# Side-chain replacements in a nanobody directed at a YcfA family protein

The site on this YcfA family protein posed a problem of mixed chemistry. Its helices presented leucines among arginine and glutamate side chains, while neighbouring loops offered backbone groups and further polar residues. A binder had to cover nonpolar surface while accommodating charges of both signs.

Target sequence: MTKLPNLSGHELARALRRLGYEEDHRTGSHIILRQAASPHRRLTVPDHKEIAKGTLRAVIRQAGLTVEELLGLLE

Starting nanobody (VHH) sequence: QVQLQESGGGLVQPGGSLRLSCAASGTTIIGSILGWYRQAPGKERELVASIRSLGATTYAESVEGRFTISRDNVKNTLYLQMNSLKPEDTAMYYCRDIITESWGQGTQVTVSS

Here is the predicted structure of the unmutated complex.
Amino acid sequence: MTKLPNLSGHELARALRRLGYEEDHRTGSHIILRQAASPHRRLTVPDHKEIAKGTLRAVIRQAGLTVEELLGLLE
Amino acid sequence: QVQLQESGGGLVQPGGSLRLSCAASGTTIIGSILGWYRQAPGKERELVASIRSLGATTYAESVEGRFTISRDNVKNTLYLQMNSLKPEDTAMYYCRDIITESWGQGTQVTVSS
């Protein structure tokens, strides 16, 4: 079982940029990302120093990623 | 070391179809994020389609509804089915492993009457 990383909101947004997610706007302490390619998925990423693991798991699921894929994108 | 080799390009009339293949060697594509990119003369390389290991796909707006990306993990091969081809689809098409940032050599697709 691959463990979830300790990850900031900025680091997650940076990794997701490799999948074509770009910052659309911010609302409160959240970064709203939008995928440039169809179907233009949107993701909400907390702008925290360390994202709670439950939240990170939810974002990964919404992005259609495995933990292994996320780890590959962080390298 | 990952090696990617595209095939299936060629000359086709407008409205025609082609199926591109990308054979991977040196590693498995299981667990990776894969994509097809294309580059027309004088333009930058652009994403055409991508597919994640769990099957989620993306498509460029210009090809949505006409192209289908798929993968065969047993054959270690990525595919792009291209239907209703237009002259604007003329380009060199490249396979990419997005995780390793590896590129194939490219296969030319030319759509002309």

All structures and binding changes were computed, and none was checked by measurement. Residues were numbered sequentially along each chain, not by an antibody scheme. Each mutant was built on and compared with the baseline, the best design up to that point.

## 1. I30H and T58I

Set against the starting design, the I30H/T58I mutant was predicted to be inferior in binding. Originally, binder Ile30 in CDR1 had no persistent contact, and Thr58 in CDR2 only grazed the target's Gln35, Ala37–Pro39 and Arg41. The mutant could not be placed reliably, so contacts offered no explanation.

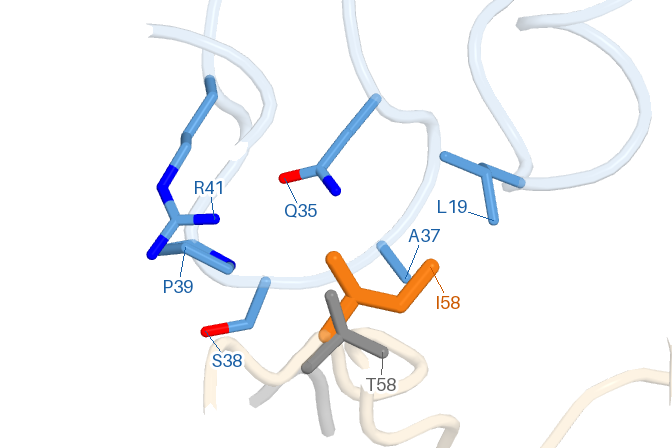
T58I near target Gln35, Ala37 and Arg41, with the old side chain gray, the new one orange and target residues blue. The close-ups each come from a single predicted structure, whose polar contacts are dashed; a bond that most other predictions lack is treated as absent in the text.

## 2. T58I

Predicted binding after T58I alone was worse than that of the baseline. Isoleucine retained threonine's branching but exchanged its hydroxyl for hydrocarbon, beside a partly polar stretch of the target. The binding geometry was again uncertain, and the starting design was kept.

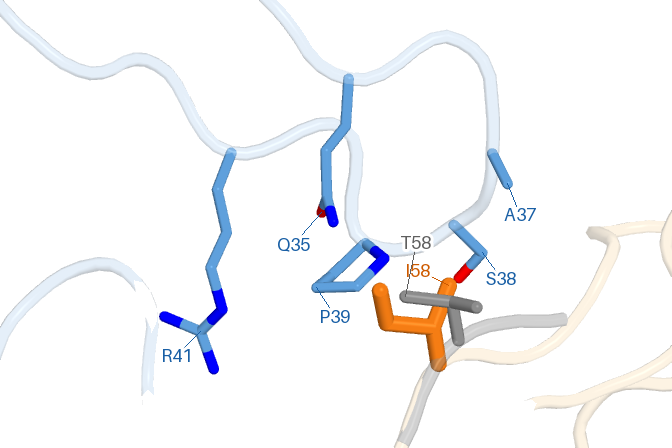
T58I beside target Gln35, Ala37, Ser38, Pro39 and Arg41.

## 3. I30H, T57A and T58I

Computed binding by the I30H/T57A/T58I mutant surpassed that of the baseline, and all three replacements were carried forward. Binder Ile58 now rested against target Gln35 and Ala37, His30 brushed target Glu68, and Ala57 preserved the backbone hydrogen bond to target Arg41. Elsewhere, binder Glu64 settled against target Ser38, and binder Ile99 traded target Leu73 for Glu69.

Only T57A distinguished this mutant from the first, so it made the difference in this combination. The smaller side chain may have let the CDR2 segment seat its neighbouring isoleucine.

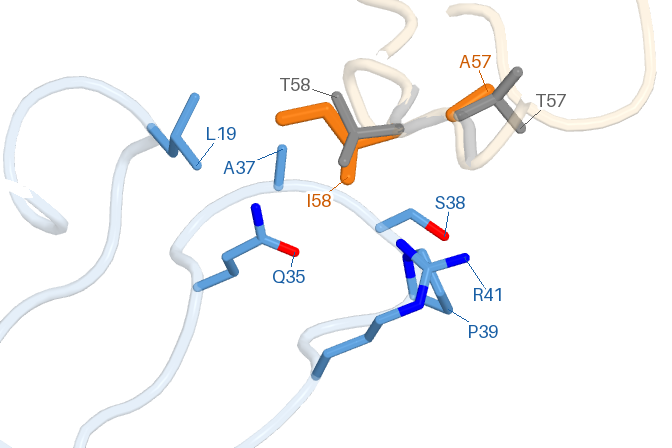
T57A and T58I near target Gln35, Ala37 and Arg41.

## 4. G31K

The predicted outcome of G31K was a loss of binding. Binder Gly31 in CDR1 had lain at the fringe of target Glu68 and Glu69, where lysine might have supplied a complementary charge. No dependable complex emerged, possibly because the loop needed glycine's small size or flexibility.

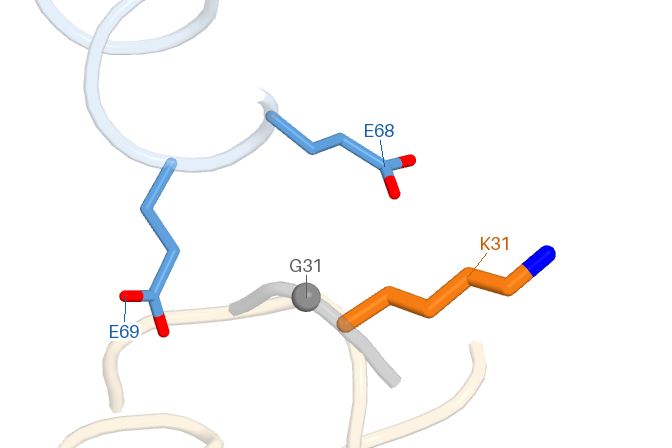
G31K beside target Glu68 and Glu69.

## 5. H30R and I58A

The H30R/I58A mutant underperformed the baseline in predicted binding, and its placement was unresolved. Alanine removed most of the side chain that had covered target Gln35 and Ala37, while arginine added a long cation near target Glu68. Lost nonpolar contact was a plausible cause, but the two effects were not separated.

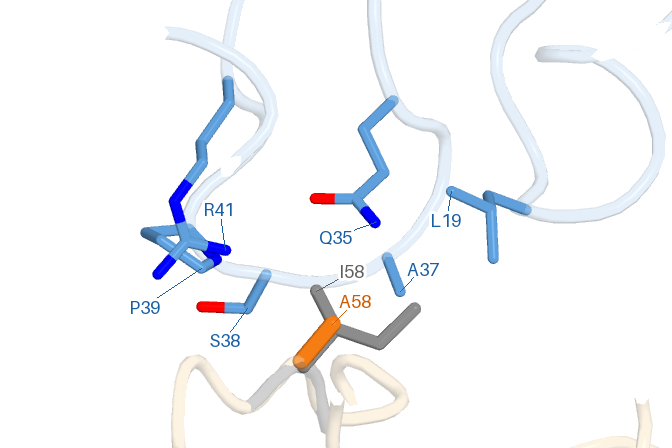
I58A near target Gln35 and Ala37.

## 6. S53V and I99S

Introduced together, S53V and I99S severely impaired modelled binding. Binder Ser53 in CDR2 had hydrogen-bonded to target Glu69 through both backbone and side chain, and Ile99 in CDR3 had lain against target Glu69 and Gly72. The mutant, which lacked a trustworthy pose, gave up a hydroxyl at one position and nonpolar bulk at the other. Either could have mattered.

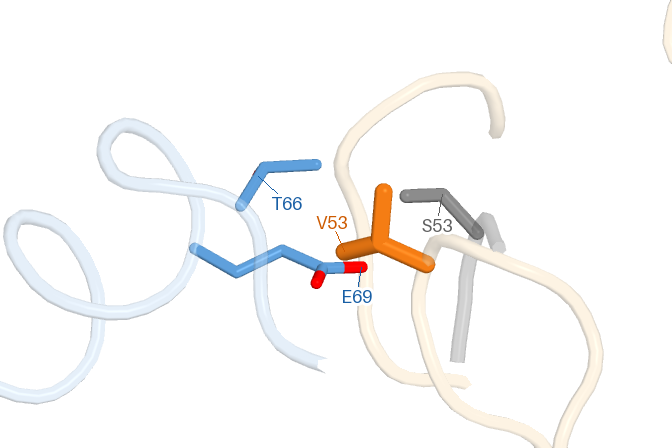
S53V near target Thr66 and Glu69, with the mutant superimposed on the earlier design's pose.

## 7. G31R and I58F

Compared with the baseline, the G31R/I58F mutant was predicted to be far inferior and could not be positioned with confidence. Both replacements added bulk: arginine near target Glu68 and Glu69, and a rigid ring where Ile58 had met target Gln35 and Ala37. Crowding at either position was conceivable.

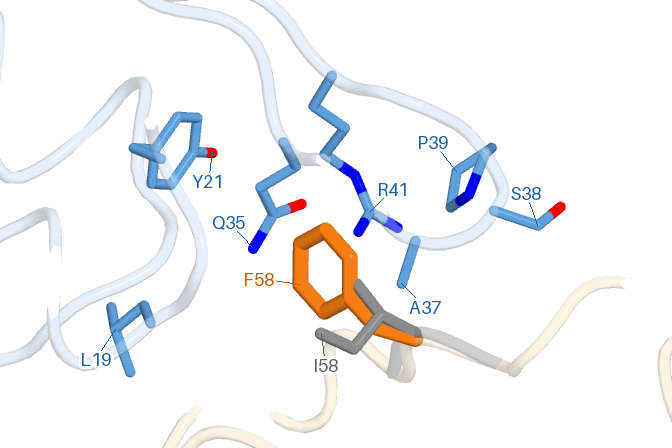
I58F near target Gln35 and Ala37, with the mutant superimposed on the earlier design's pose.

## 8. I58M

Binding after I58M was computed to be worse than that of the baseline. Methionine still reached target Gln35 but no longer Ala37, and the backbone hydrogen bond from binder Ala57 to target Arg41 disappeared, although binder Ile99 regained target Leu73. A flexible, unbranched chain apparently held this segment less well than isoleucine.

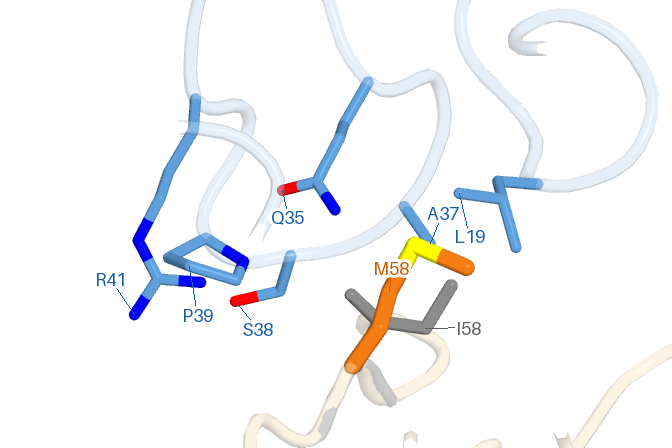
I58M near target Gln35, Ala37 and Arg41.

## 9. I58L

Predicted binding by the I58L mutant trailed that of the baseline, with no well-defined complex. Leucine matched isoleucine in size and hydrophobicity but branched one carbon farther from the backbone. Together with the methionine result, this suggested that the fit against target Gln35 and Ala37 depended on shape.

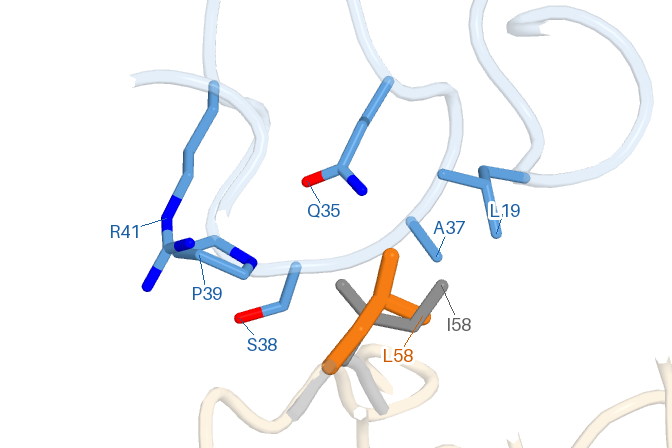
I58L beside target Gln35 and Ala37.

## 10. I29Y and T100S

The computed outcome of I29Y with T100S was a gain in binding, and this mutant became the baseline. Neither binder position, in CDR1 and CDR3 respectively, touched the target consistently before or after. Contacts therefore did not explain the gain, and neither replacement could be credited individually.

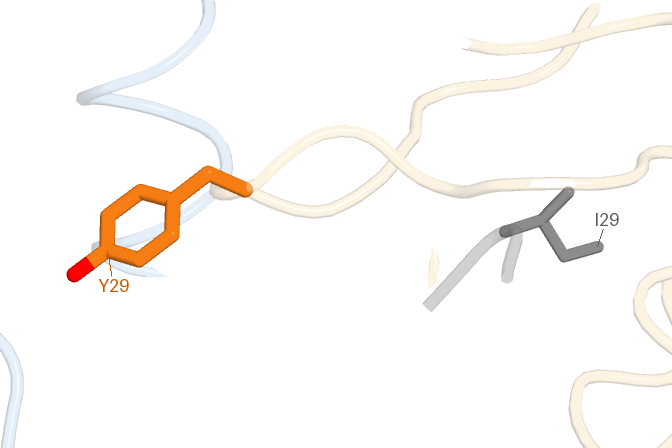
I29Y, with the old binder superimposed on the new pose and no target residue close enough to be drawn.

## 11. I33L, R52L and L54V

The I33L/R52L/L54V mutant roughly matched the baseline in predicted binding and was not retained. Binder Leu33 kept target Glu69 and Leu73 but lost Leu19, while Val54 contacted target Gly64 instead of Thr66. Binder Arg52 had touched target Leu65 and hydrogen-bonded to the Ala63 backbone, but sat near the like charge of target Arg41. Leu52 shed both the charge and the bond, lying against target Leu19 and Gly64. Gains and losses may have cancelled.

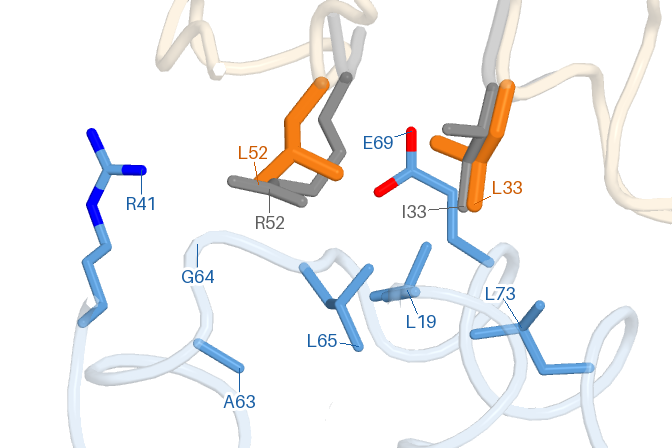
R52L and I33L near target Leu19, Arg41, Gly64, Glu69 and Leu73.

## 12. I33N

When introduced alone, I33N sharply impaired predicted binding and left no credible pose. Binder Ile33 in CDR1 had covered target Leu19, Glu69 and Leu73. An amide of similar size was probably a poor partner for the two leucines, which could not replace the hydrogen bonds it would otherwise make with water.

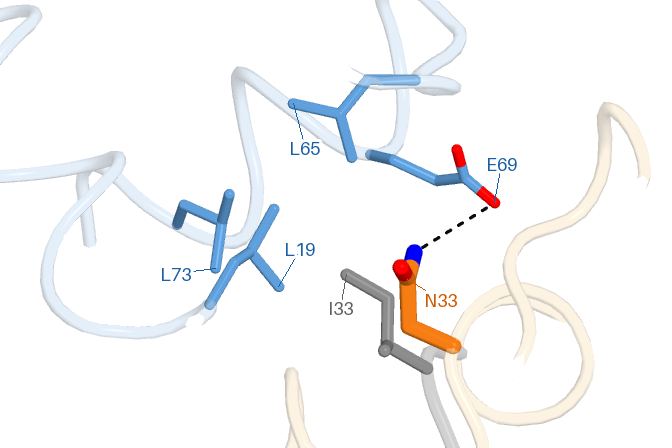
I33N among target Leu19, Leu65, Glu69 and Leu73.

## 13. S32D, S53R and E101D

Set against the baseline, the S32D/S53R/E101D mutant was far inferior in computed binding, and its orientation was indeterminate. Aspartate brought negative charge to a position that had skimmed target Glu69, and arginine replaced the compact serine bonded to that same glutamate. E101D shortened the binder's salt-bridge partner for target Arg18. Repulsion, crowding and insufficient reach were all possible causes.

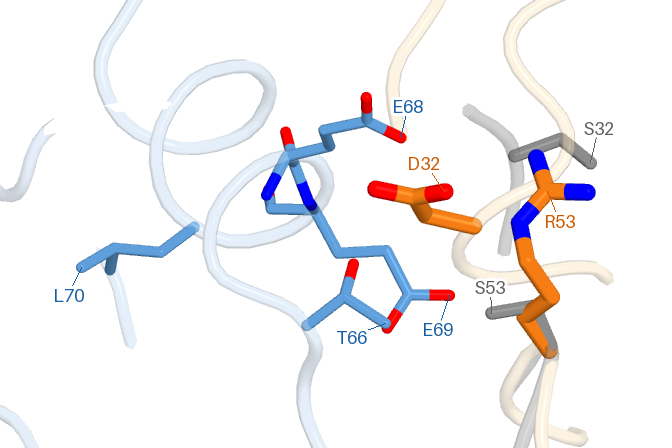
S53R and S32D near target Glu68 and Glu69, with the mutant superimposed on the earlier design's pose.

## 14. H30Y and S53H

Expected binding after H30Y and S53H was much worse than that of the baseline. Binder Tyr30 made fuller contact with target Glu68 than histidine had, but His53 retained only the backbone hydrogen bond to target Glu69. Loss of the serine hydroxyl was common to three strongly unfavourable mutants, which implicated it, although each carried other changes.

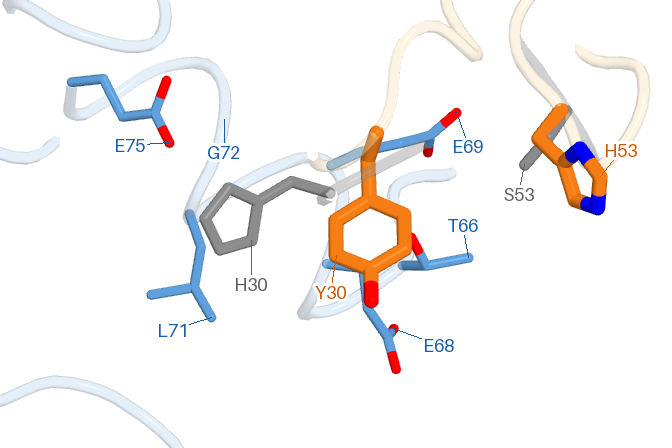
H30Y and S53H near target Glu68 and Glu69.

## 15. L54Q

Modelled binding by the L54Q mutant fell below that of the baseline. Binder residue 54 in CDR2 leaned on target Thr66 in both designs, so the contacts gave no clear reason. The polar amide may have been costlier to shield from water than leucine.

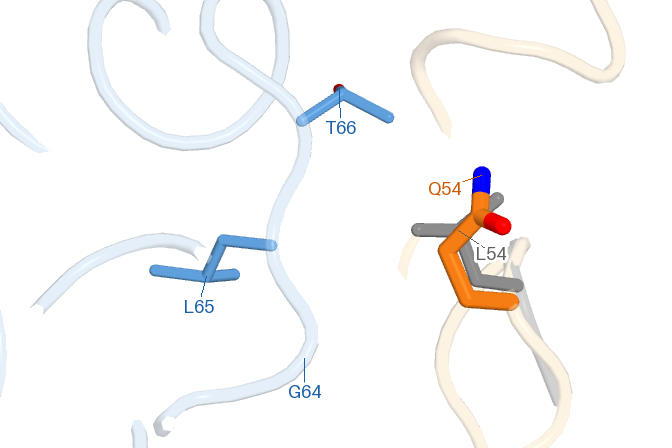
L54Q beside target Gly64, Leu65 and Thr66.

## 16. R52T

The predicted outcome of R52T was a large gain in binding, and the replacement was adopted. Threonine removed the positive charge near target Arg41. In place of arginine's contacts with target Ala63 and Leu65, it nestled against target Gly64 and hydrogen-bonded to its backbone. Binder Leu54 also gained contact with target Gly64 and Leu65.

Relief of repulsion probably helped, but the Leu52-containing mutant had also lost that charge without a net gain. A short hydrogen-bonding side chain may additionally have let CDR2 approach more closely.

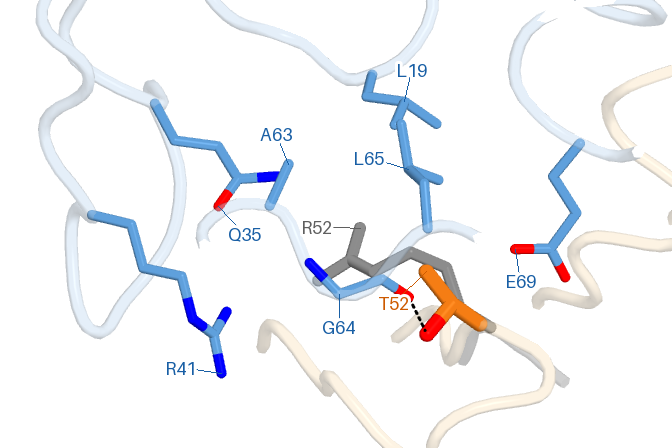
R52T near target Arg41, Ala63, Gly64 and Leu65.

## 17. T52H and Y59F

The T52H/Y59F mutant greatly underperformed the baseline in predicted binding. Binder His52 kept the Gly64 contacts and added a hydrogen bond to the target's Ala63 backbone, while Phe59 preserved the backbone pairing with target Ser38. However, binder His30 lost contacts it made in this baseline: a backbone hydrogen bond with target Glu69 and packing against Leu71 and Gly72. The larger residue 52 may have shifted the binder, though Y59F could not be excluded.

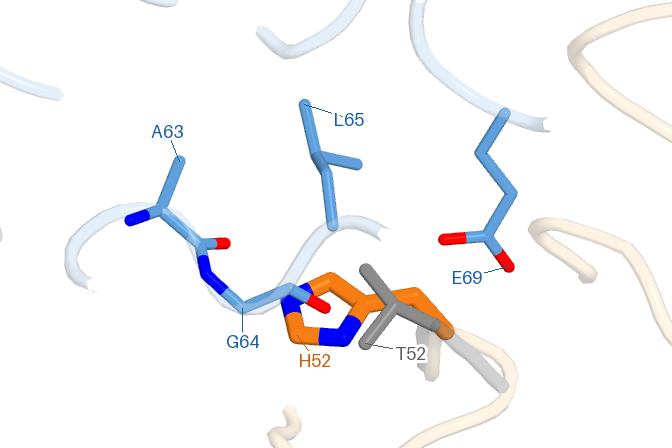
T52H near target Ala63, Gly64, Leu65 and Glu69.

## 18. I99T

Introducing I99T impaired computed binding. Threonine maintained the backbone hydrogen bond to target Arg18 and the contact with Gly72, but no longer lay against Glu69. Binder His30 also lost its backbone bond to that glutamate. Isoleucine's larger nonpolar surface seemed to help seat the binder on this helix.

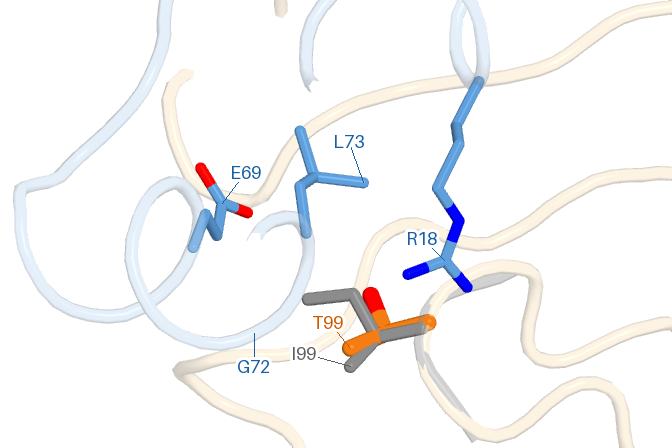
I99T near target Arg18, Glu69, Gly72 and Leu73.

## Final design and requirements of the site

The best design was mutant 16, carrying I29Y, I30H, R52T, T57A, T58I and T100S. It was predicted to bind far better than the starting nanobody, and its interface was modelled with confidence.

Final sequence: QVQLQESGGGLVQPGGSLRLSCAASGTTYHGSILGWYRQAPGKERELVASITSLGAAIYAESVEGRFTISRDNVKNTLYLQMNSLKPEDTAMYYCRDIISESWGQGTQVTVSS

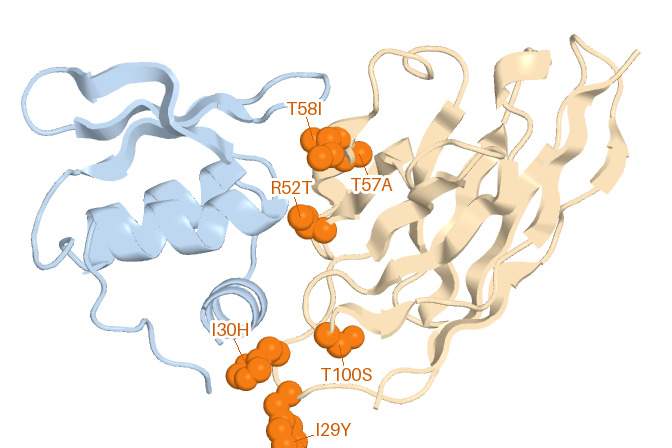
The final complex, with the target pale blue, the binder pale orange and side chains differing from the start as orange spheres.

The predictions favoured nonpolar side chains at four binder positions: Ile33 over target Leu19 and Leu73, Leu54 along Gly64–Thr66, Ile99 against Glu69 and Gly72, and Ile58 against Gln35 and Ala37, the last in combination with Ala57. They favoured small hydroxyl-bearing residues in CDR2, with Thr52 bonded to the target's Gly64 backbone and Ser53 to its Glu69.

Around these, binder His30 met target Glu69, Leu71, Gly72 and Glu75, and binder Glu101 formed a salt bridge with target Arg18. Framework Glu61 and Glu64 hydrogen-bonded to target His40 and Ser38, respectively. Backbone bonds from binder residues 57, 59, 98 and 99 completed the interface.

The predictions argued against polar residues at binder positions 33, 54 and 99, leucine or methionine at 58, lysine at 31, and arginine at 52 near target Arg41. Less directly, they discouraged replacing Ser53 or enlarging Thr52. Overall, they favoured close shape matching and short hydrogen-bonding side chains over long cations placed near the target's glutamates.